Editing a nanobody against a DUF4258 domain-containing protein

The starting design is a nanobody that sits against the strands of a DUF4258 domain-containing protein from Planctomycetia, holding on mainly through CDR2 and CDR3. Every structure and effect described here is a prediction, and none rests on a binding measurement.

Target sequence: MRHRFLWDDEPDIGNVDHIAEHGLTTDDVESAFEDIQKHTTSRSSGRPAIWGVTDDGRMIFVAYEVIDKDENLIYVHTAFEKESD

Starting nanobody: QVKLEESGGGLVQAGGSLRLSCAASERISDNYYMAWFRQAPGAEREFVAVIIMSGSATYYADSVKGRFTISRDNAKVTVYLQMNNLKREDTAVYFCAVGRLGSSVTDPSNYDYWGQGTQVTVSS

This is the structural model for those sequences.
Amino acid sequence: MRHRFLWDDEPDIGNVDHIAEHGLTTDDVESAFEDIQKHTTSRSSGRPAIWGVTDDGRMIFVAYEVIDKDENLIYVHTAFEKESD
Amino acid sequence: QVKLEESGGGLVQAGGSLRLSCAASERISDNYYMAWFRQAPGAEREFVAVIIMSGSATYYADSVKGRFTISRDNAKVTVYLQMNNLKREDTAVYFCAVGRLGSSVTDPSNYDYWGQGTQVTVSS
């Protein structure tokens, strides 16, 4: 079942602006969930997380919260690209 | 230990409005979420609405979407539920609850702290 996403575009405090600080759009994050490489957990918060590949080939980490398990609805907490250095 | 106190319940005619408040004894951390649940006599406690304290994101049960609005004050010590266009099926005890991250927010078993509840009765 495809993931559904709760996006909050409230300036400064919403998750849309938060991922944009890391150079990512909502489309980048959503595409990565269609090409998941690894399921993991965030070390800092214990949140579920993935490593996934965006449509343009970037490997990104996404930590999220389950909002409604039956609807496969999630809230993305943070996302960032894998460091190459 | 967080203590939660609901207020604002009462008797209201169908089509009317009520605003519920849930006051927390201390500021709710950004790693938590606050939700409203309700329970009619003889029924299971059901999810109504949630607000994610790290932002402004909200989520509603289908039965209340478009009629109910969850919000919070800037100090993150009070959460509100604005209930408009009330229907007889909205009659229930309404509970506010605080839960931690990492599990489905619509499941009442994932909430650690609960208020005592406030009765909402909608007359025909």

Numbering runs sequentially along each chain, with no antibody scheme. In CDR2, S56 and A57 hydrogen-bond to target D8, A57 also packs against target L6 and Y75, and I52 leans on Y75. Binder Y59 covers target I67, D68 and L73, with a hydrogen bond to D68. In CDR3, G102, S104, V105 and T106 follow the target from E65 to K69, and Y33 of CDR1 rests against E65. Each trial edits the best design so far, the incumbent.

Trial 1 makes S104V in CDR3, and the variant scores far below the incumbent. The serine hydrogen-bonds to the backbone of target K69, whereas the valine variant has no reliable pose. Valine has no hydroxyl and branches close to the main chain, and either feature could be unwelcome here.

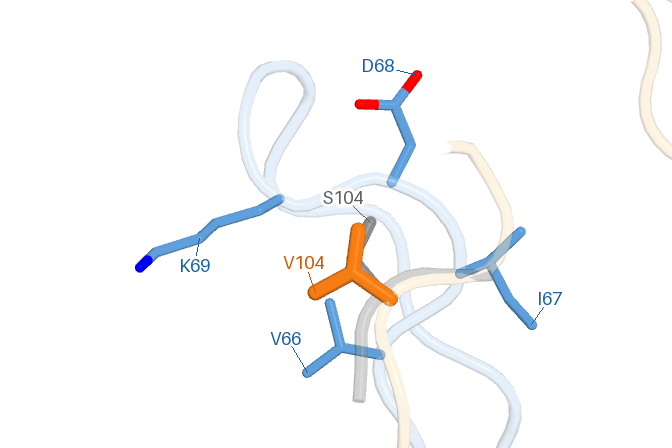
S104V beside target V66, I67, D68 and K69, with the old side chain gray, the new one orange and target residues blue. Here and below, any dashes link polar atoms that lie close in one sampled model; the text counts only contacts that most of the models share.

Trial 2 pairs A57H with Y59R in CDR2 and is expected to reduce affinity sharply. A57 fits against target L6, D8 and Y75, and Y59 lies over I67, D68 and L73. With both replaced, the binder cannot be placed with confidence. Histidine may crowd the alanine's site, or arginine may be a poor substitute for a flat ring.

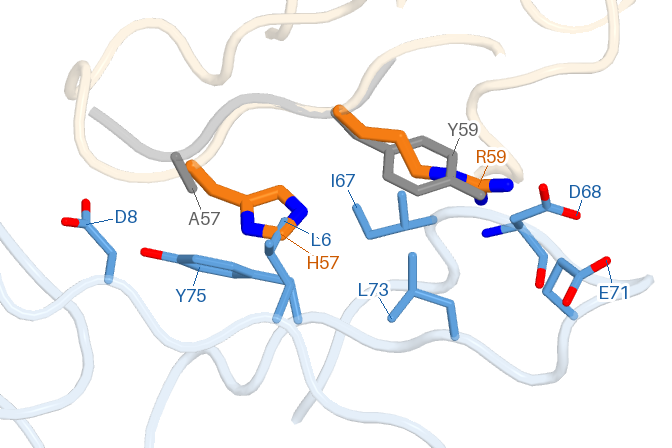
A57H and Y59R laid onto the earlier pose, near target L6, D8, I67, D68, L73 and Y75.

Trial 3 combines S56K in CDR2 with S103N in CDR3, giving what is expected to be a weaker binder. S56 makes two hydrogen bonds to target D8, while S103 only grazes V66. The variant's pose is uncertain. Lysine would seem to suit an acidic neighbor, but may be too long to reproduce the serine's close bond.

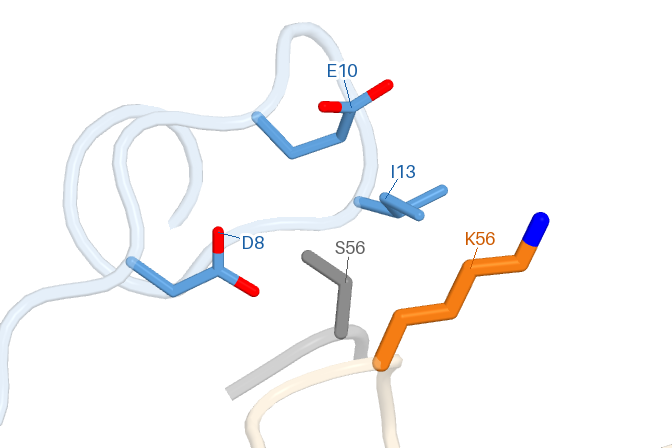
S56K with target D8, E10 and I13.

Trial 4, D30G in CDR1, scores well below the incumbent. D30 has no lasting contact with the target, yet the glycine variant finds no dependable pose. The contacts do not explain this, though glycine might loosen the loop.

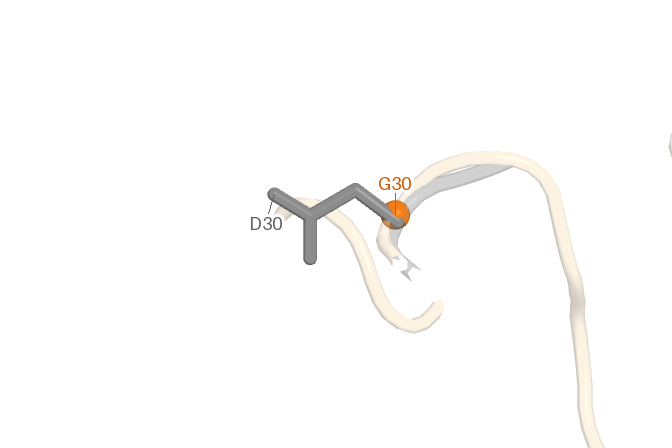
D30G laid onto the earlier pose, with no target residue close enough to draw.

Trial 5 makes S103Y and S104N in CDR3, and the pair is expected to enhance affinity. Where S103 only brushed target V66, the tyrosine packs on P48 and hydrogen-bonds to the backbone of G46. N104 keeps the bond to the K69 backbone, packs against that residue and adds a main-chain bond with V66. Binder G102 trades its bond to E65 for a main-chain bond with V66, and T106 gains one with I67. The loop seems to pair more fully with the target strand, though neither edit can take sole credit. Both are carried forward.

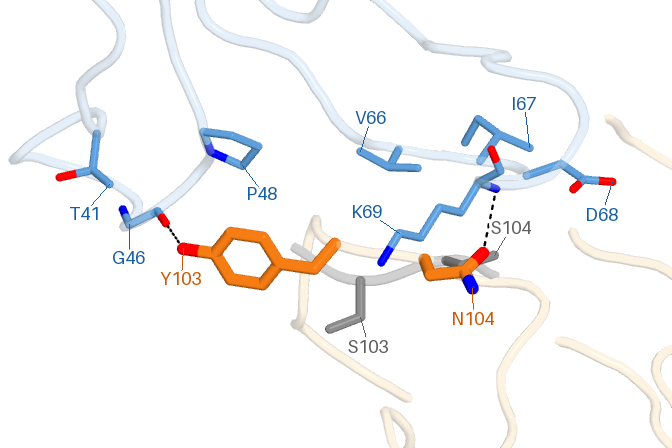
S103Y and S104N with target G46, P48, V66, I67 and K69.

Trial 6 makes I52T in CDR2, and the result is expected to be a much weaker binder. Isoleucine packs on target Y75, but with threonine no convincing pose emerges. A shorter, more polar side chain probably covers that aromatic ring poorly.

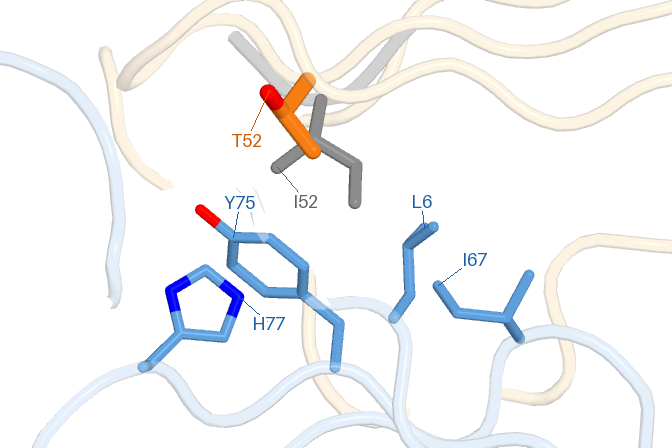
I52T laid onto the earlier pose, near target L6, I67, Y75 and H77.

In trial 7, S54T and Y59D, both in CDR2, are expected to reduce affinity greatly. S54 lightly touches target I13, Y75 and H77, and the variant has no trustworthy pose. I suspect Y59D more, since it would uncover target I67 and L73 and put a negative charge beside D68, but the edits are not separated.

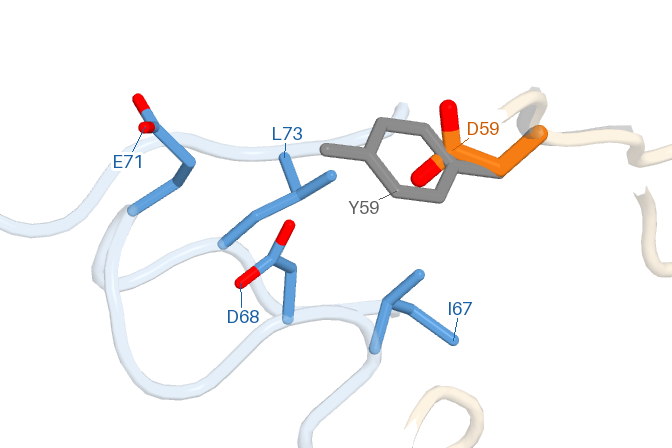
Y59D laid onto the earlier pose, near target I67, D68, E71 and L73.

Trial 8 tries N104H in CDR3 and scores far below the incumbent. The asparagine bonds to the backbones of target V66 and K69; with histidine, the placement becomes unreliable. Histidine can hydrogen-bond too, so polarity alone appears insufficient, and its ring may have the wrong size or shape.

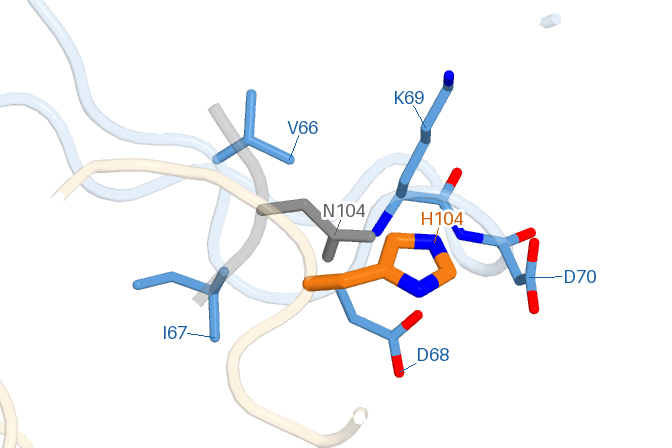
N104H beside the target segment from V66 to D70.

Trial 9 brings together S54A in CDR2 and V105M in CDR3, and is expected to give a much stronger binder. M105 retains the valine's main-chain bonds with target V66 and I67, and extends its packing from I67 to E65. A longer, flexible side chain can plausibly lie across both, as they point to the same face of the strand. A54 keeps only a faint contact with target I13, shedding those with Y75 and H77. The contacts point toward methionine, but the gain belongs to the pair, and both edits are kept.

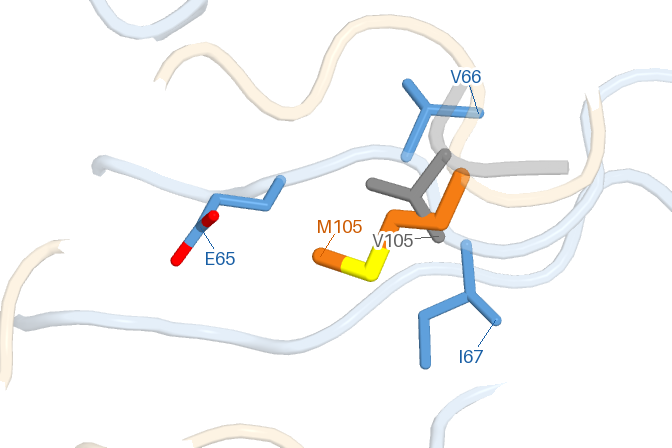
V105M with target E65, V66 and I67.

Trial 10, R100Q in CDR3, scores above the incumbent. Arginine and glutamine alike make only glancing contact with target E65. The differences appear next door, where binder L101 now packs on target R47 and G102 regains its backbone bond to E65. Removing a long, charged side chain may let the loop settle, so the benefit looks indirect. Q100 joins the incumbent.

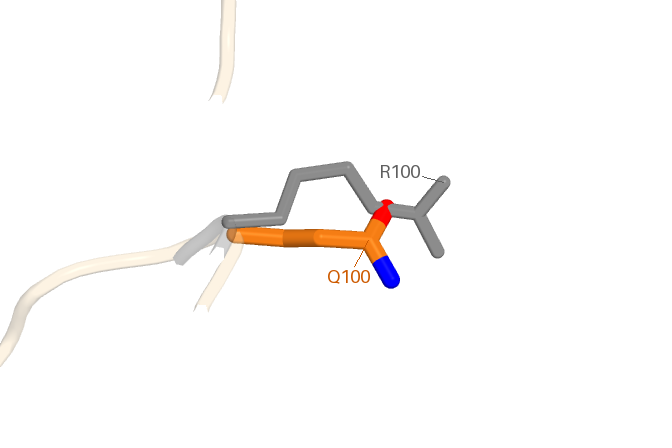
R100Q, with no target residue near enough to be shown.

Trial 11 couples Y59R in CDR2 with G102D in CDR3, and a large reduction in affinity is expected. Y59 covers target I67, D68 and L73, and G102 bonds through its backbone to E65 and V66. The variant cannot be confidently positioned. Besides the loss of the ring, an aspartate at 102 could crowd the strand and repel E65.

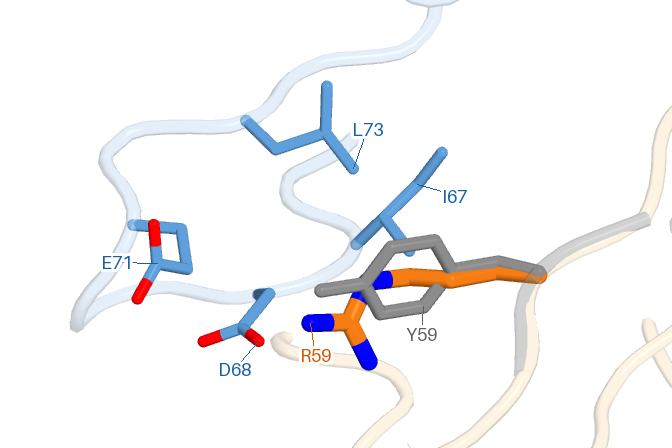
Y59R laid onto the earlier pose, beside target I67, D68, E71 and L73.

Trial 12 makes Y33R in CDR1 and N104I in CDR3, and scores far below the incumbent. Y33 by now only skims target E65, whereas R33 forms a salt bridge with it, and binder L101 also gains packing there. I104 packs on target V66 and K69 but loses the hydrogen bond to the K69 backbone, and G102 loses its main-chain bond with V66. The new contacts apparently do not make up for poorer bonding along the strand.

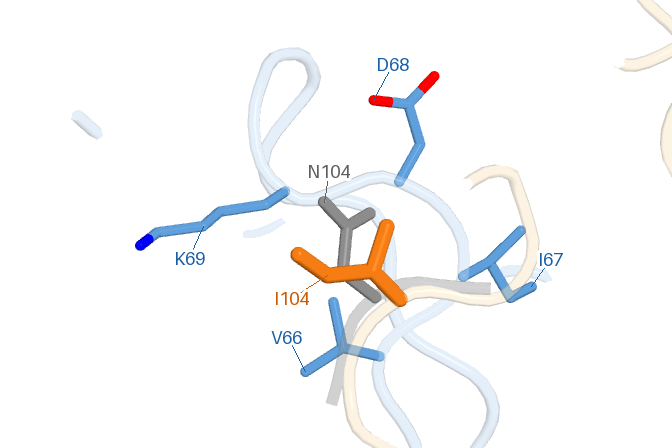
N104I with target V66, I67, D68 and K69.

Trial 13 edits the same positions, with Y33L and N104E, and is expected to yield a far weaker binder. No reliable pose remains. Y33 has little contact with target E65 to lose, but a charged glutamate at 104 cannot donate a hydrogen bond as asparagine can, and would sit near target D68 and D70. Either edit could contribute.

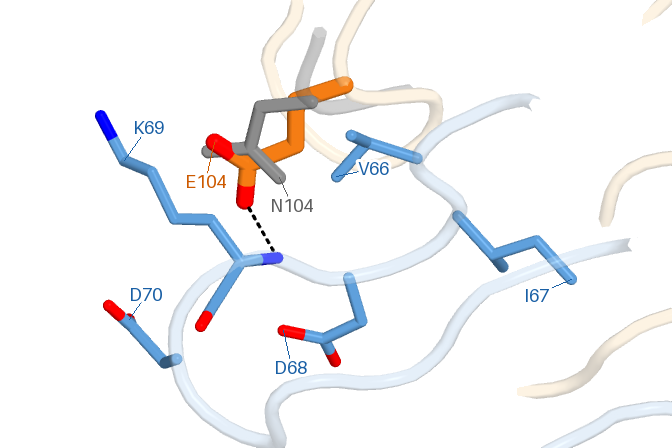
N104E alongside target V66 through D70.

Trial 14 combines D30N in CDR1 with I52V in CDR2 and is expected to reduce affinity substantially. Residue 30 exchanges a marginal contact with target R47 for one with H77, and V52 still packs on Y75. Such small shifts do not explain so large a loss, although both positions have also fared badly when edited alone.

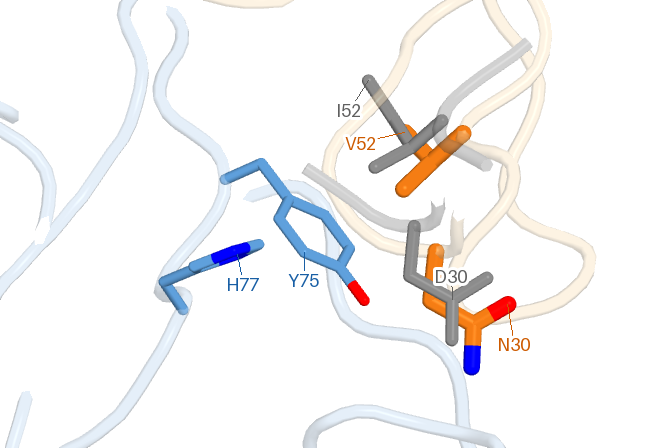
I52V and D30N with target Y75 and H77.

Trial 15, with Y59E in CDR2 and N104K in CDR3, scores far below the incumbent. Y59's packing and bond to target D68 are at stake, as is N104's hold on K69, and the variant's pose is undetermined. Each new side chain would bring a like charge to its neighbor, glutamate to D68 and lysine to K69.

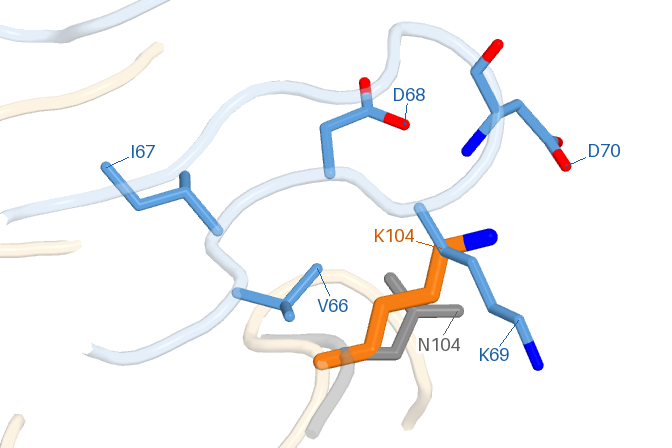
N104K laid onto the earlier pose, next to target V66 through D70.

Trial 16 makes G55N in CDR2, which is expected to produce a much weaker binder. The glycine makes only slight contact with target D8 and I13, yet its replacement leaves no credible pose. The loop may need glycine's backbone freedom, or lack room for a side chain here.

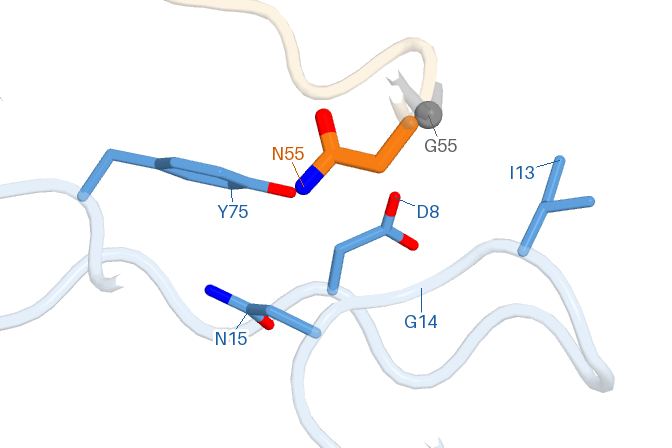
G55N laid onto the earlier pose, near target D8, I13, N15 and Y75.

In trial 17, N31G in CDR1 and G55I in CDR2 are expected to reduce affinity steeply. N31 hydrogen-bonds to target R47, which a glycine has no side chain to reach, and isoleucine adds bulk where G55 passes D8 and I13. The pose is again uncertain, consistent with a need for glycine at 55, though N31G may share the blame.

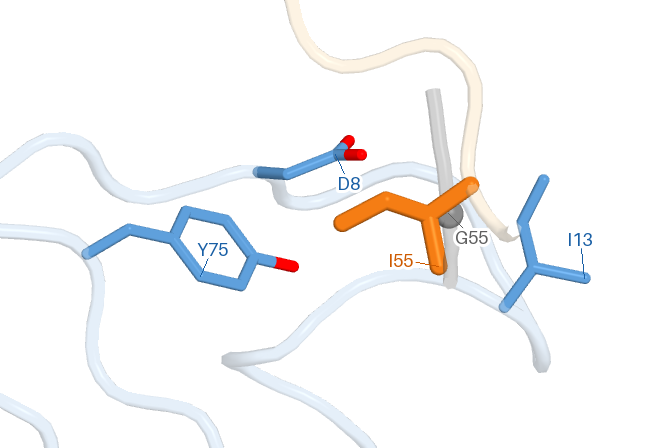
G55I with target D8, I13 and Y75.

Trial 18 makes S56G and A57S in CDR2 and scores below the incumbent. G56 gives up both bonds to target D8. S57 hydrogen-bonds to D8 and still packs on Y75, but lacks the alanine's backbone bond and its packing on L6 and D8. Binder I52 gains contact with target I67, while L101 leaves R47. The thinner grip around D8 probably accounts for the decline.

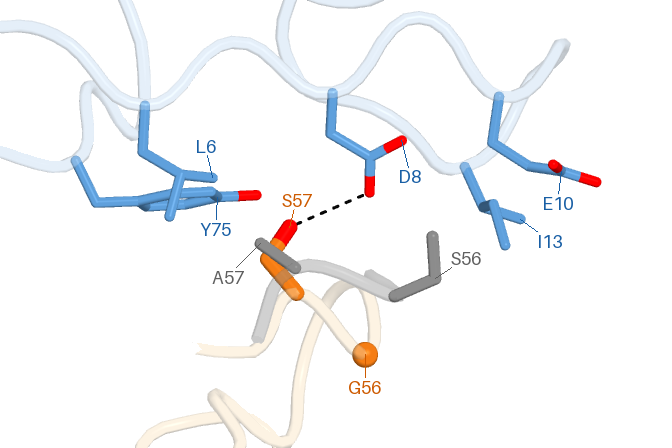
S56G and A57S with target L6, D8, E10, I13 and Y75.

Trial 19, Y103V in CDR3, scores about level with the incumbent, which stays. The tyrosine packs on target P48, while valine merely brushes V66 and K69. The ring therefore seems dispensable in this background, hinting that N104 may have mattered more in trial 5.

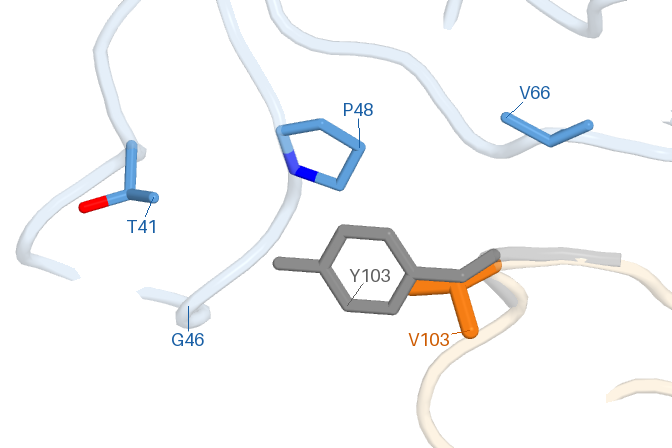
Y103V with target T41, G46, P48 and V66.

The best design is the incumbent from trial 10, carrying S54A, R100Q, S103Y, S104N and V105M. It has a confidently predicted interface and is expected to be a much stronger binder than the start.

Final nanobody: QVKLEESGGGLVQAGGSLRLSCAASERISDNYYMAWFRQAPGAEREFVAVIIMAGSATYYADSVKGRFTISRDNAKVTVYLQMNNLKREDTAVYFCAVGQLGYNMTDPSNYDYWGQGTQVTVSS

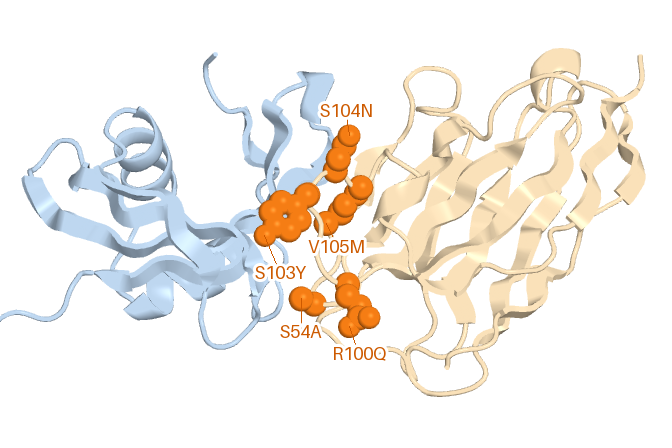
The final complex, with the target pale blue, the binder pale orange and side chains that differ from the start as orange spheres.

The predictions favor a binder whose CDR3 pairs with the target's V66 and I67 backbone, through G102, M105 and T106. They favor a compact hydrogen-bond donor at 104, asparagine or serine, for the backbone of target K69, and a long nonpolar side chain at 105 across E65 and I67. Glutamine is preferred to arginine at 100, while 103 accepts tyrosine or valine.

In CDR2, they favor isoleucine at 52 against target Y75, glycine at 55, small S56 and A57 at target D8, and tyrosine at 59 over I67, D68 and L73. In CDR1, D30 and the bond from N31 to target R47 are best left alone. The changes to avoid are charge at 59, branched, bulky or charged residues at 104, a shorter side chain at 52 and any side chain at 55, bearing in mind that the evidence on 59, and on charge at 104, comes only from paired edits.